The target is a putative ABC transporter ATP-binding protein from Actinomycetes, possibly just one domain of it. The site is a largely hydrophobic stretch of β-strands, flanked by helices and loops that carry several charged residues.

Target sequence: MHTPELLILDEPTSGLDPLVQQTFLDLVAEAADNGQTVFMSSHIMDEVEAVADRVGILRDGALVALDTVADLRAAAIRHIEIAFAHPVTIEEFRSVPGLVDPQLDATGSILRAGLTGSPDAVVKAAARHTVSSLTTSEPHLDEIFHSHYAAAEAAPQPAA

Starting binder, an 82-residue minibinder: SPPSKSAMRSKLKNILKKVYNLSDDEAEKVLKQGAAKEFLKNFADYFGFKSEENALDALEKIVPERPKVVALFILGGSSSSQ

The two are predicted to dock like this:
Amino acid sequence: MHTPELLILDEPTSGLDPLVQQTFLDLVAEAADNGQTVFMSSHIMDEVEAVADRVGILRDGALVALDTVADLRAAAIRHIEIAFAHPVTIEEFRSVPGLVDPQLDATGSILRAGLTGSPDAVVKAAARHTVSSLTTSEPHLDEIFHSHYAAAEAAPQPAA
Amino acid sequence: SPPSKSAMRSKLKNILKKVYNLSDDEAEKVLKQGAAKEFLKNFADYFGFKSEENALDALEKIVPERPKVVALFILGGSSSSQ
Repeated sequence: MHTPELLILDEPTSGLDPLVQQTFLDLVAEAADNGQTVFMSSHIMDEVEAVADRVGILRDGALVALDTVADLRAAAIRHIEIAFAHPVTIEEFRSVPGLVDPQLDATGSILRAGLTGSPDAVVKAAARHTVSSLTTSEPHLDEIFHSHYAAAEAAPQPAA
Repeated sequence: SPPSKSAMRSKLKNILKKVYNLSDDEAEKVLKQGAAKEFLKNFADYFGFKSEENALDALEKIVPERPKVVALFILGGSSSSQ
């Protein structure tokens, strides 16, 4: 009769060559198929995204967040950058649905913001101007974790 | 005094019963062997939980979801180190 086991792995792929990494990931998958739950520490997001079902965040010795990788990505605010041929005003973008914390660069020609949901509203607002480029990107899990931390706490850095 | 070894034991027992489909008697047998308590101590120490109670509270949230692989990120320990 199998007794269920929990496994703890410390940064299991750090510093390993690719063949050892693959063998290790195969062992993790085998343990999981046998009904074991594997706990691992990792600071390498690509490896976590490849193998983890859940991501937990520890702060001050306690679990402060737990989610799936998929749900963290779905809740993530994408990055959008729109470059204009000529300077624009930030007020044109402050009320656009889906934009989060829109900012212009020093020239007034590059809009950077978070983007939630459809880009349609921001595309239509930007279309009043000549657009040089438009880029969207997914945040890394590090950015998602930092964003969650900043939203829960906005403390200034203490004086040393 | 902490709230308390009895409360922690009951939480561990419930986890064993719910997640591994153990009867009450089977869960008690596993608890008597001490494997679950040893795991809890090692889990708390390894991931830097402030107490076994905090570690158990985390396990109570994680284990019933029946995850295969759980990655734990420790905030505040990301300074460069070797």

Every structure and every effect on binding described here is computed, with no experiment behind it.

In the starting model, binder residues 69 to 75 form a strand that hydrogen-bonds to target Val38 to Met40 on one side and Arg54 to Leu58 on the other. Binder helices cover target Leu6, Ile8, Phe39 and Leu63. Each step mutates the binder and is compared with the incumbent, the best design so far.

Step 1, F39M/N42L/F47N, gives a predicted loss. The variant cannot be placed reliably on the target. In the incumbent's third helix, Phe39 rests on target Leu6 and Ile8, Asn42 has no steady partner, and Phe47 covers target Ile8, Phe39, Met40 and Ser41. A small polar asparagine plausibly suits that greasy patch poorly, though no mutation is tested alone.

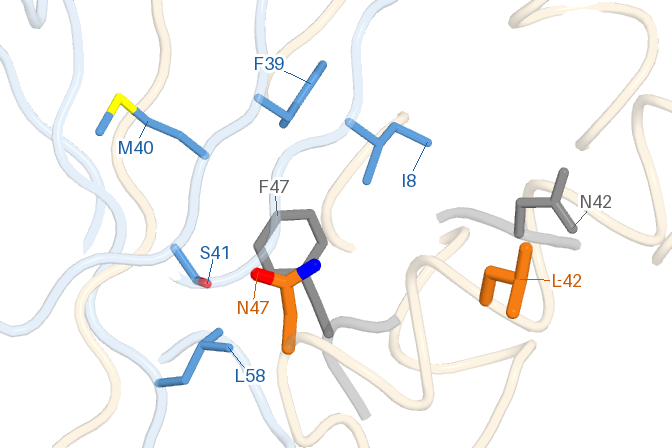
F47N and N42L near target Ile8, Phe39 and Met40, with old side chains gray, new ones orange and target residues blue. These views use one predicted model apiece and draw its polar contacts as dashes; the text follows the consensus of the predictions, so the two can differ.

Step 2, F39Y/I62M/A71W, also brings a predicted loss. Again no dependable pose emerges. Binder Ile62 ordinarily touches target Phe39 and Leu66, while Ala71 lies in the paired strand against target Val48. Tryptophan may be too bulky there, but the other mutations could contribute.

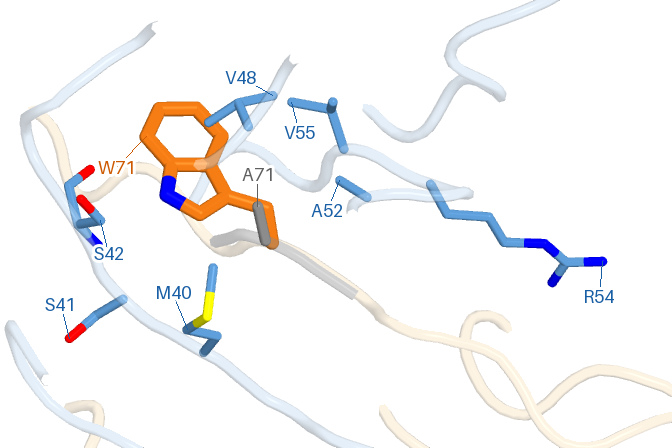
A71W among target Met40, Val48 and Ala52.

Step 3, K18E/G76P, leaves predicted binding about level, so the incumbent stays. Binder position 18 has no consistent contact with either charge, and Pro76, just past the strand, only brushes target Arg59.

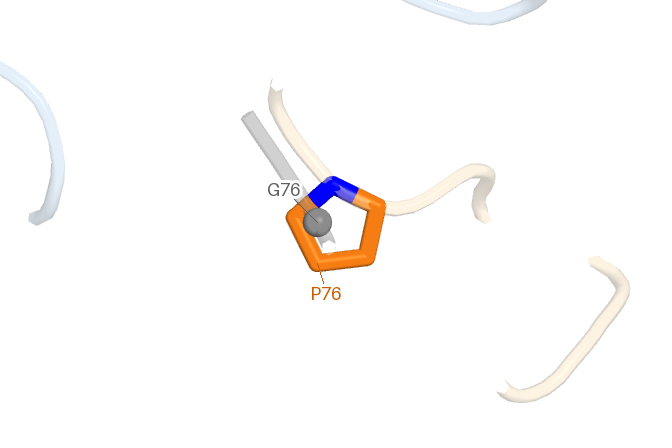
G76P, with the old binder laid onto the new pose and no target residue close enough to draw.

Step 4, K61E/L72F, yields a predicted gain and becomes the incumbent. In the binder's strand, Phe72 keeps leucine's contacts with target Phe39 and Gly56, reaches Leu58 and Leu63, and adds a backbone hydrogen bond to Ser42. The ring probably fills this hydrophobic space better. Binder Glu61 also settles against target Leu63, which lysine only grazed, so the credit may be shared.

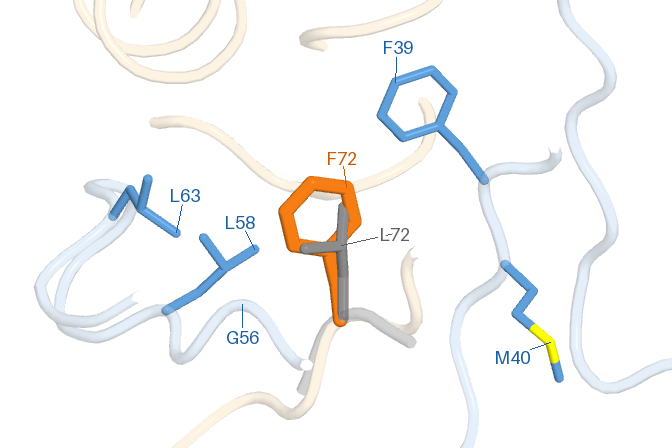
L72F with target Phe39, Gly56, Leu58 and Leu63.

Step 5, Y20R/F39M/I74R, is a predicted gain, and all three mutations carry forward. Binder Arg20 lies against target Glu5, a suitable neighbor for a positive charge, where tyrosine made only glancing contact. Binder Arg74 retains the packing on target Leu58 and adds a hydrogen bond to Ser41. Binder Met39 holds target Leu6 but gives up Ile8. Its presence here suggests that F39M alone does not explain step 1.

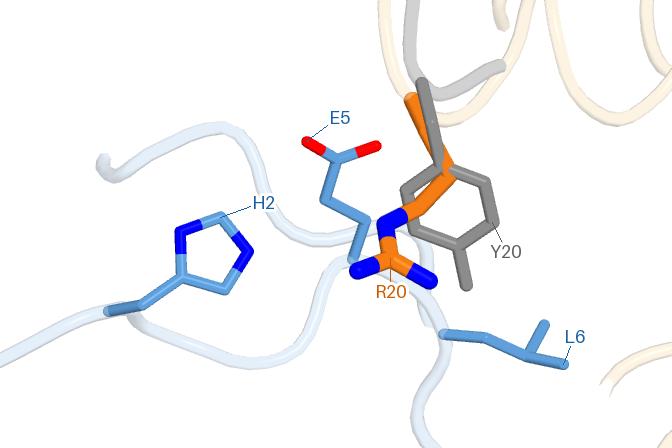
Y20R beside target His2, Glu5 and Leu6.

Step 6, F43M/F49H/A58M, produces a large predicted loss. With no trustworthy pose, only the old contacts offer clues: binder Phe43 covers target Ile8 and Phe39, Phe49 meets Leu58, and Ala58 meets Leu63. Removing two phenylalanines may weaken that hydrophobic cover, and methionine may crowd the alanine's space.

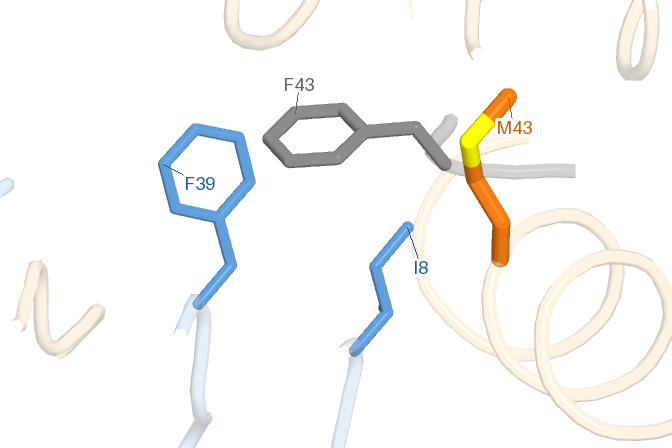
F43M near target Ile8 and Phe39.

Step 7, N54P/E65R/F73Y, makes no appreciable predicted difference and is not kept. Binder Pro54 trades a hydrogen bond to the backbone of target Gly61 for contact with Ala62. Binder Arg65 replaces a salt bridge to target Arg54 with a like-charge approach, but touches Leu66. Binder Tyr73 keeps its strand pairing and shifts toward target Met45, Asp142 and Phe145. These effects may be small or may cancel.

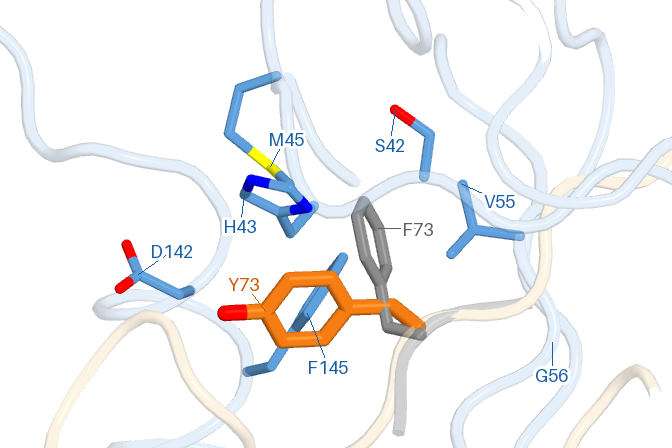
F73Y among target Met45, Asp142 and Phe145.

Step 8, R20L/V69L/A71M, results in a large predicted loss. The complex no longer models reliably. In the incumbent, Arg20 touches target Glu5, Val69 fits against Met40, Val51 and Ala52, and Ala71 faces Val48. Longer side chains at both strand positions could overfill the space and disrupt the backbone pairing.

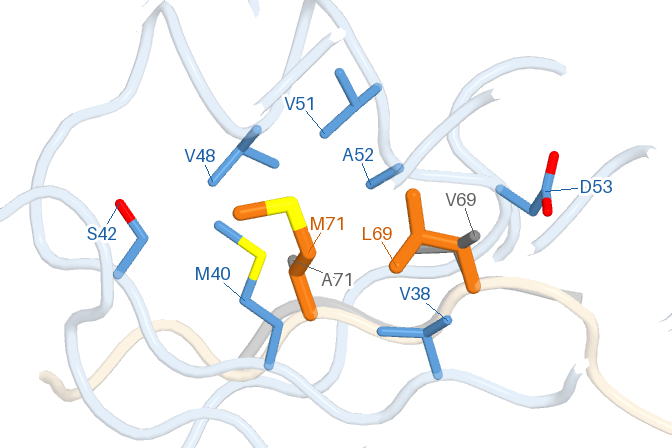
V69L and A71M near target Met40, Val48, Val51 and Ala52.

Step 9, N14S/R20Y/E65V, is neither a predicted gain nor a loss, so the incumbent stands. Binder position 14 remains without a steady partner, Tyr20 loses arginine's contact with target Glu5, and Val65 leans on target Arg54 without a salt bridge. Together with step 7, this suggests the bridge is dispensable.

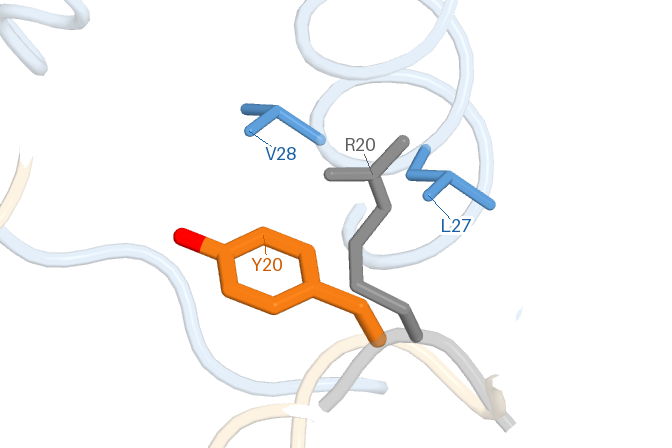
R20Y, with the old binder laid onto the new pose and target Leu27 and Val28 drawn.

Step 10, N21E/V70T, comes out as a large predicted loss. Binder Glu21 picks up a contact with target Pro4. Binder Thr70 keeps its backbone bonds and its contact with target Phe39 but loses Arg54, and binder Pro67 loses its backbone hydrogen bond to target Thr37. Burying a hydroxyl beside an aromatic ring may be costly, but these modest shifts do not account for the size of the drop.

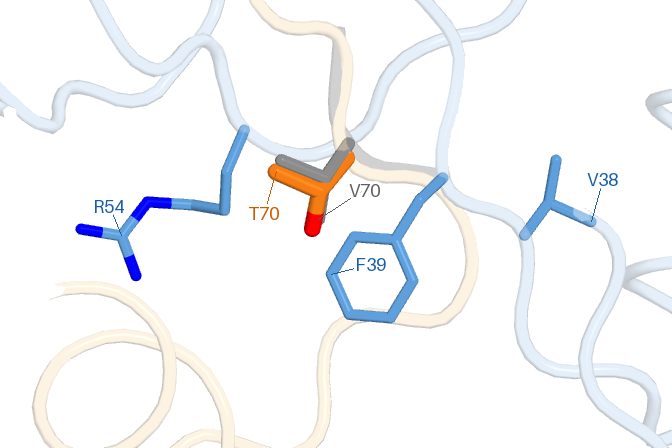
V70T with target Val38, Phe39 and Arg54.

Step 11, Y46T/D57K/G76P, delivers a predicted gain and takes over as the incumbent. Binder Thr46 still touches target Ile8 and Asp10, so a ring seems unnecessary there. Binder Lys57, like the aspartate before it, has no steady contact, and Pro76 again just skims target Arg59. The new contacts arise elsewhere, as binder Val19 meets target Thr37 and Phe39 and forms a backbone hydrogen bond to Thr37. Which mutation causes this is unclear.

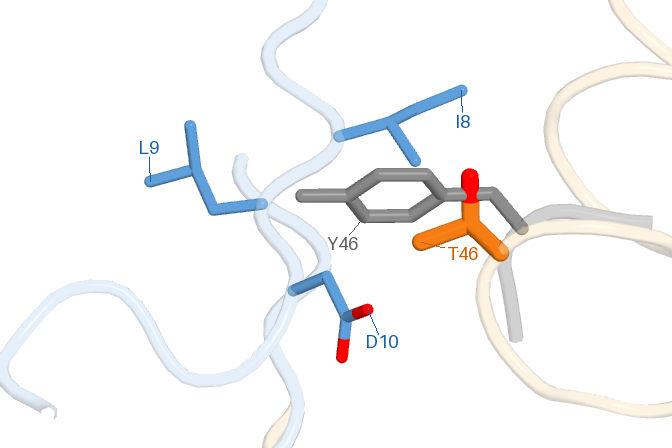
Y46T beside target Ile8, Leu9 and Asp10.

Step 12, R20E/M39I, registers a predicted loss. Binder position 20 touches the target only lightly either way, but glutamate puts a negative charge near target Glu5. Binder Ile39 merely grazes target Leu6, where methionine packed, and binder Val19 loses both its hydrogen bond to target Thr37 and its contact with Phe39. Charge repulsion or isoleucine's shorter reach could be responsible.

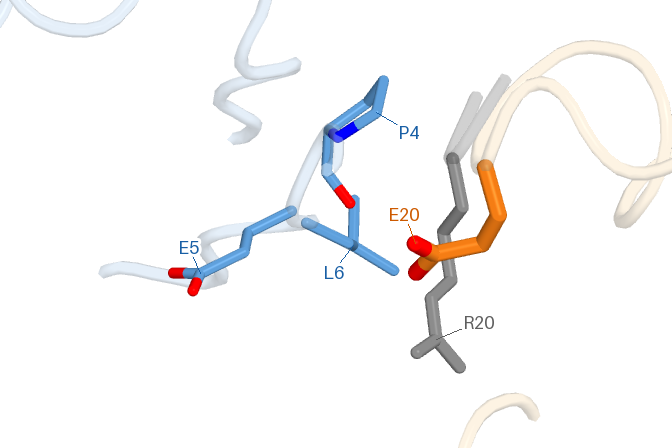
R20E near target Pro4, Glu5 and Leu6.

Step 13, V30M/A71V/F73V, earns a predicted gain, making it the new incumbent. Binder position 30 has no steady contact before or after. Binder Val71 meets target Met40 and Ala52 instead of Val48, while the smaller Val73 sits against Met45 and Phe145, and both keep their backbone pairing. Binder Arg74 now has a salt bridge to target Glu11 and a hydrogen bond to Ser41. Valine favors strands, and it may fit at 71 where tryptophan and methionine would crowd.

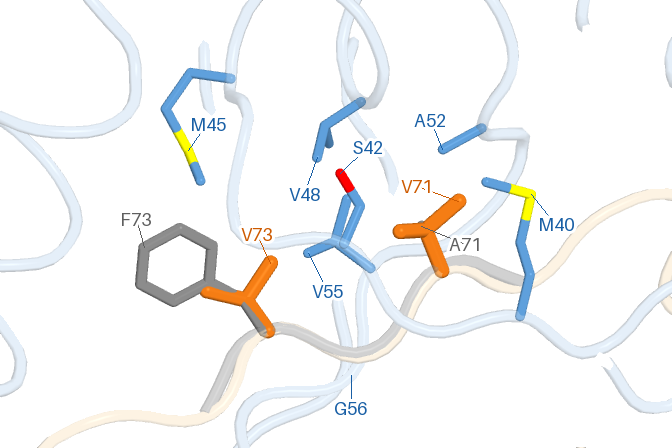
F73V and A71V among target Met40, Met45, Val48 and Ala52.

Step 14, E61Q/I62L/L75V, shows a predicted loss. Binder Gln61 still touches target Leu63. Binder Leu62 keeps target Phe39 and Leu66 but loses its backbone hydrogen bond to Arg54. At the strand's end, binder Val75 holds target Ile57 and meets Arg59 but no longer reaches Tyr149. Either missing interaction could matter.

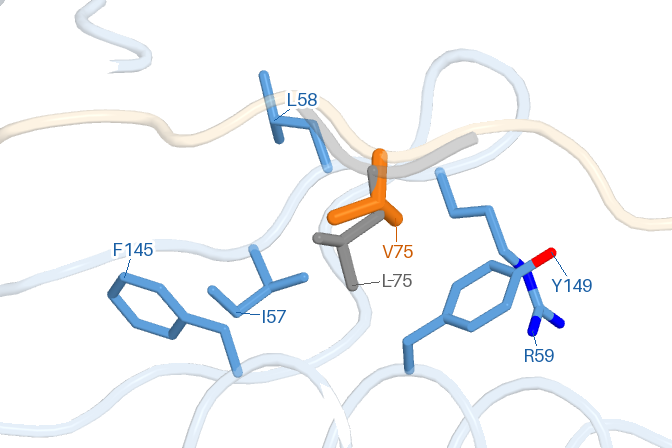
L75V with target Ile57, Arg59 and Tyr149.

Step 15, M39Y/F43Y/R66M, leads to a large predicted loss. Binder Tyr39 still meets target Leu6, but Tyr43 keeps only Phe39 and loses Ile8. Binder Met66 cannot make arginine's hydrogen bonds to target Thr37 and the backbone of Gly35 and Gln36. Losing that polar anchor and adding hydroxyls to a hydrophobic face are both plausible causes.

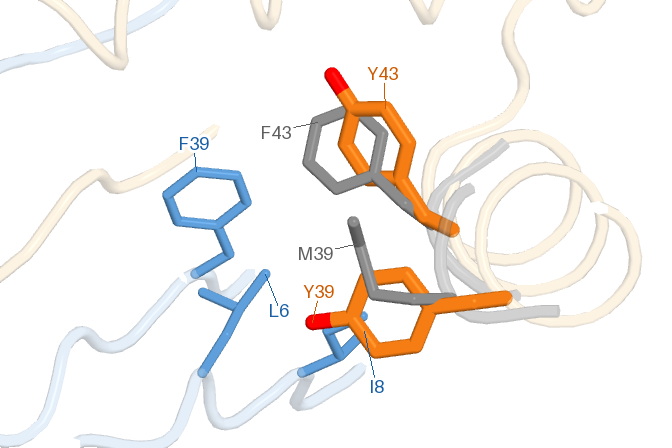
F43Y and M39Y near target Leu6, Ile8 and Phe39.

The best design overall comes from step 13 and carries Y20R/V30M/M39 in its first three helices, the methionine arising from F39M, along with Y46T/D57K/K61E/A71V/L72F/F73V/I74R/G76P. It has a confidently modelled interface and a large predicted gain over the start.

Final binder: SPPSKSAMRSKLKNILKKVRNLSDDEAEKMLKQGAAKEMLKNFADTFGFKSEENALKALEEIVPERPKVVVFVRLPGSSSSQ

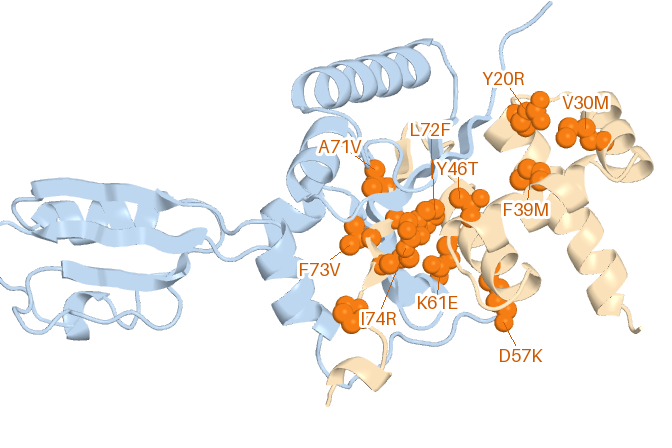
The whole final complex, with the target pale blue, the binder pale orange and side chains that differ from the start as orange spheres.

Since the mutations come in groups, advice on any single position is an inference. The predictions favor a binder strand paired with the target on both edges, with compact, nonpolar valines at 69, 70, 71 and 73. They favor phenylalanine at 72 against target Phe39, Leu58 and Leu63, and leucine at 75 reaching target Ile57 and Tyr149.

Around that strand, the preferred binder keeps Met39, Phe43 and Phe47 over the target's Leu6, Ile8 and Phe39 patch, with Phe49, Ala58 and Ile62 covering target Leu58, Leu63 and Leu66. Binder Arg66 supplies hydrogen bonds to target Gly35 through Thr37, and Arg74 pairs with target Asp10 and Glu11. Binder positions 14, 18 and 65 appear tolerant.

The predictions argue against long or bulky side chains at binder 69 and 71, polar ones at 47 and 70, tyrosine at 39 or 43, and a negative charge at 20.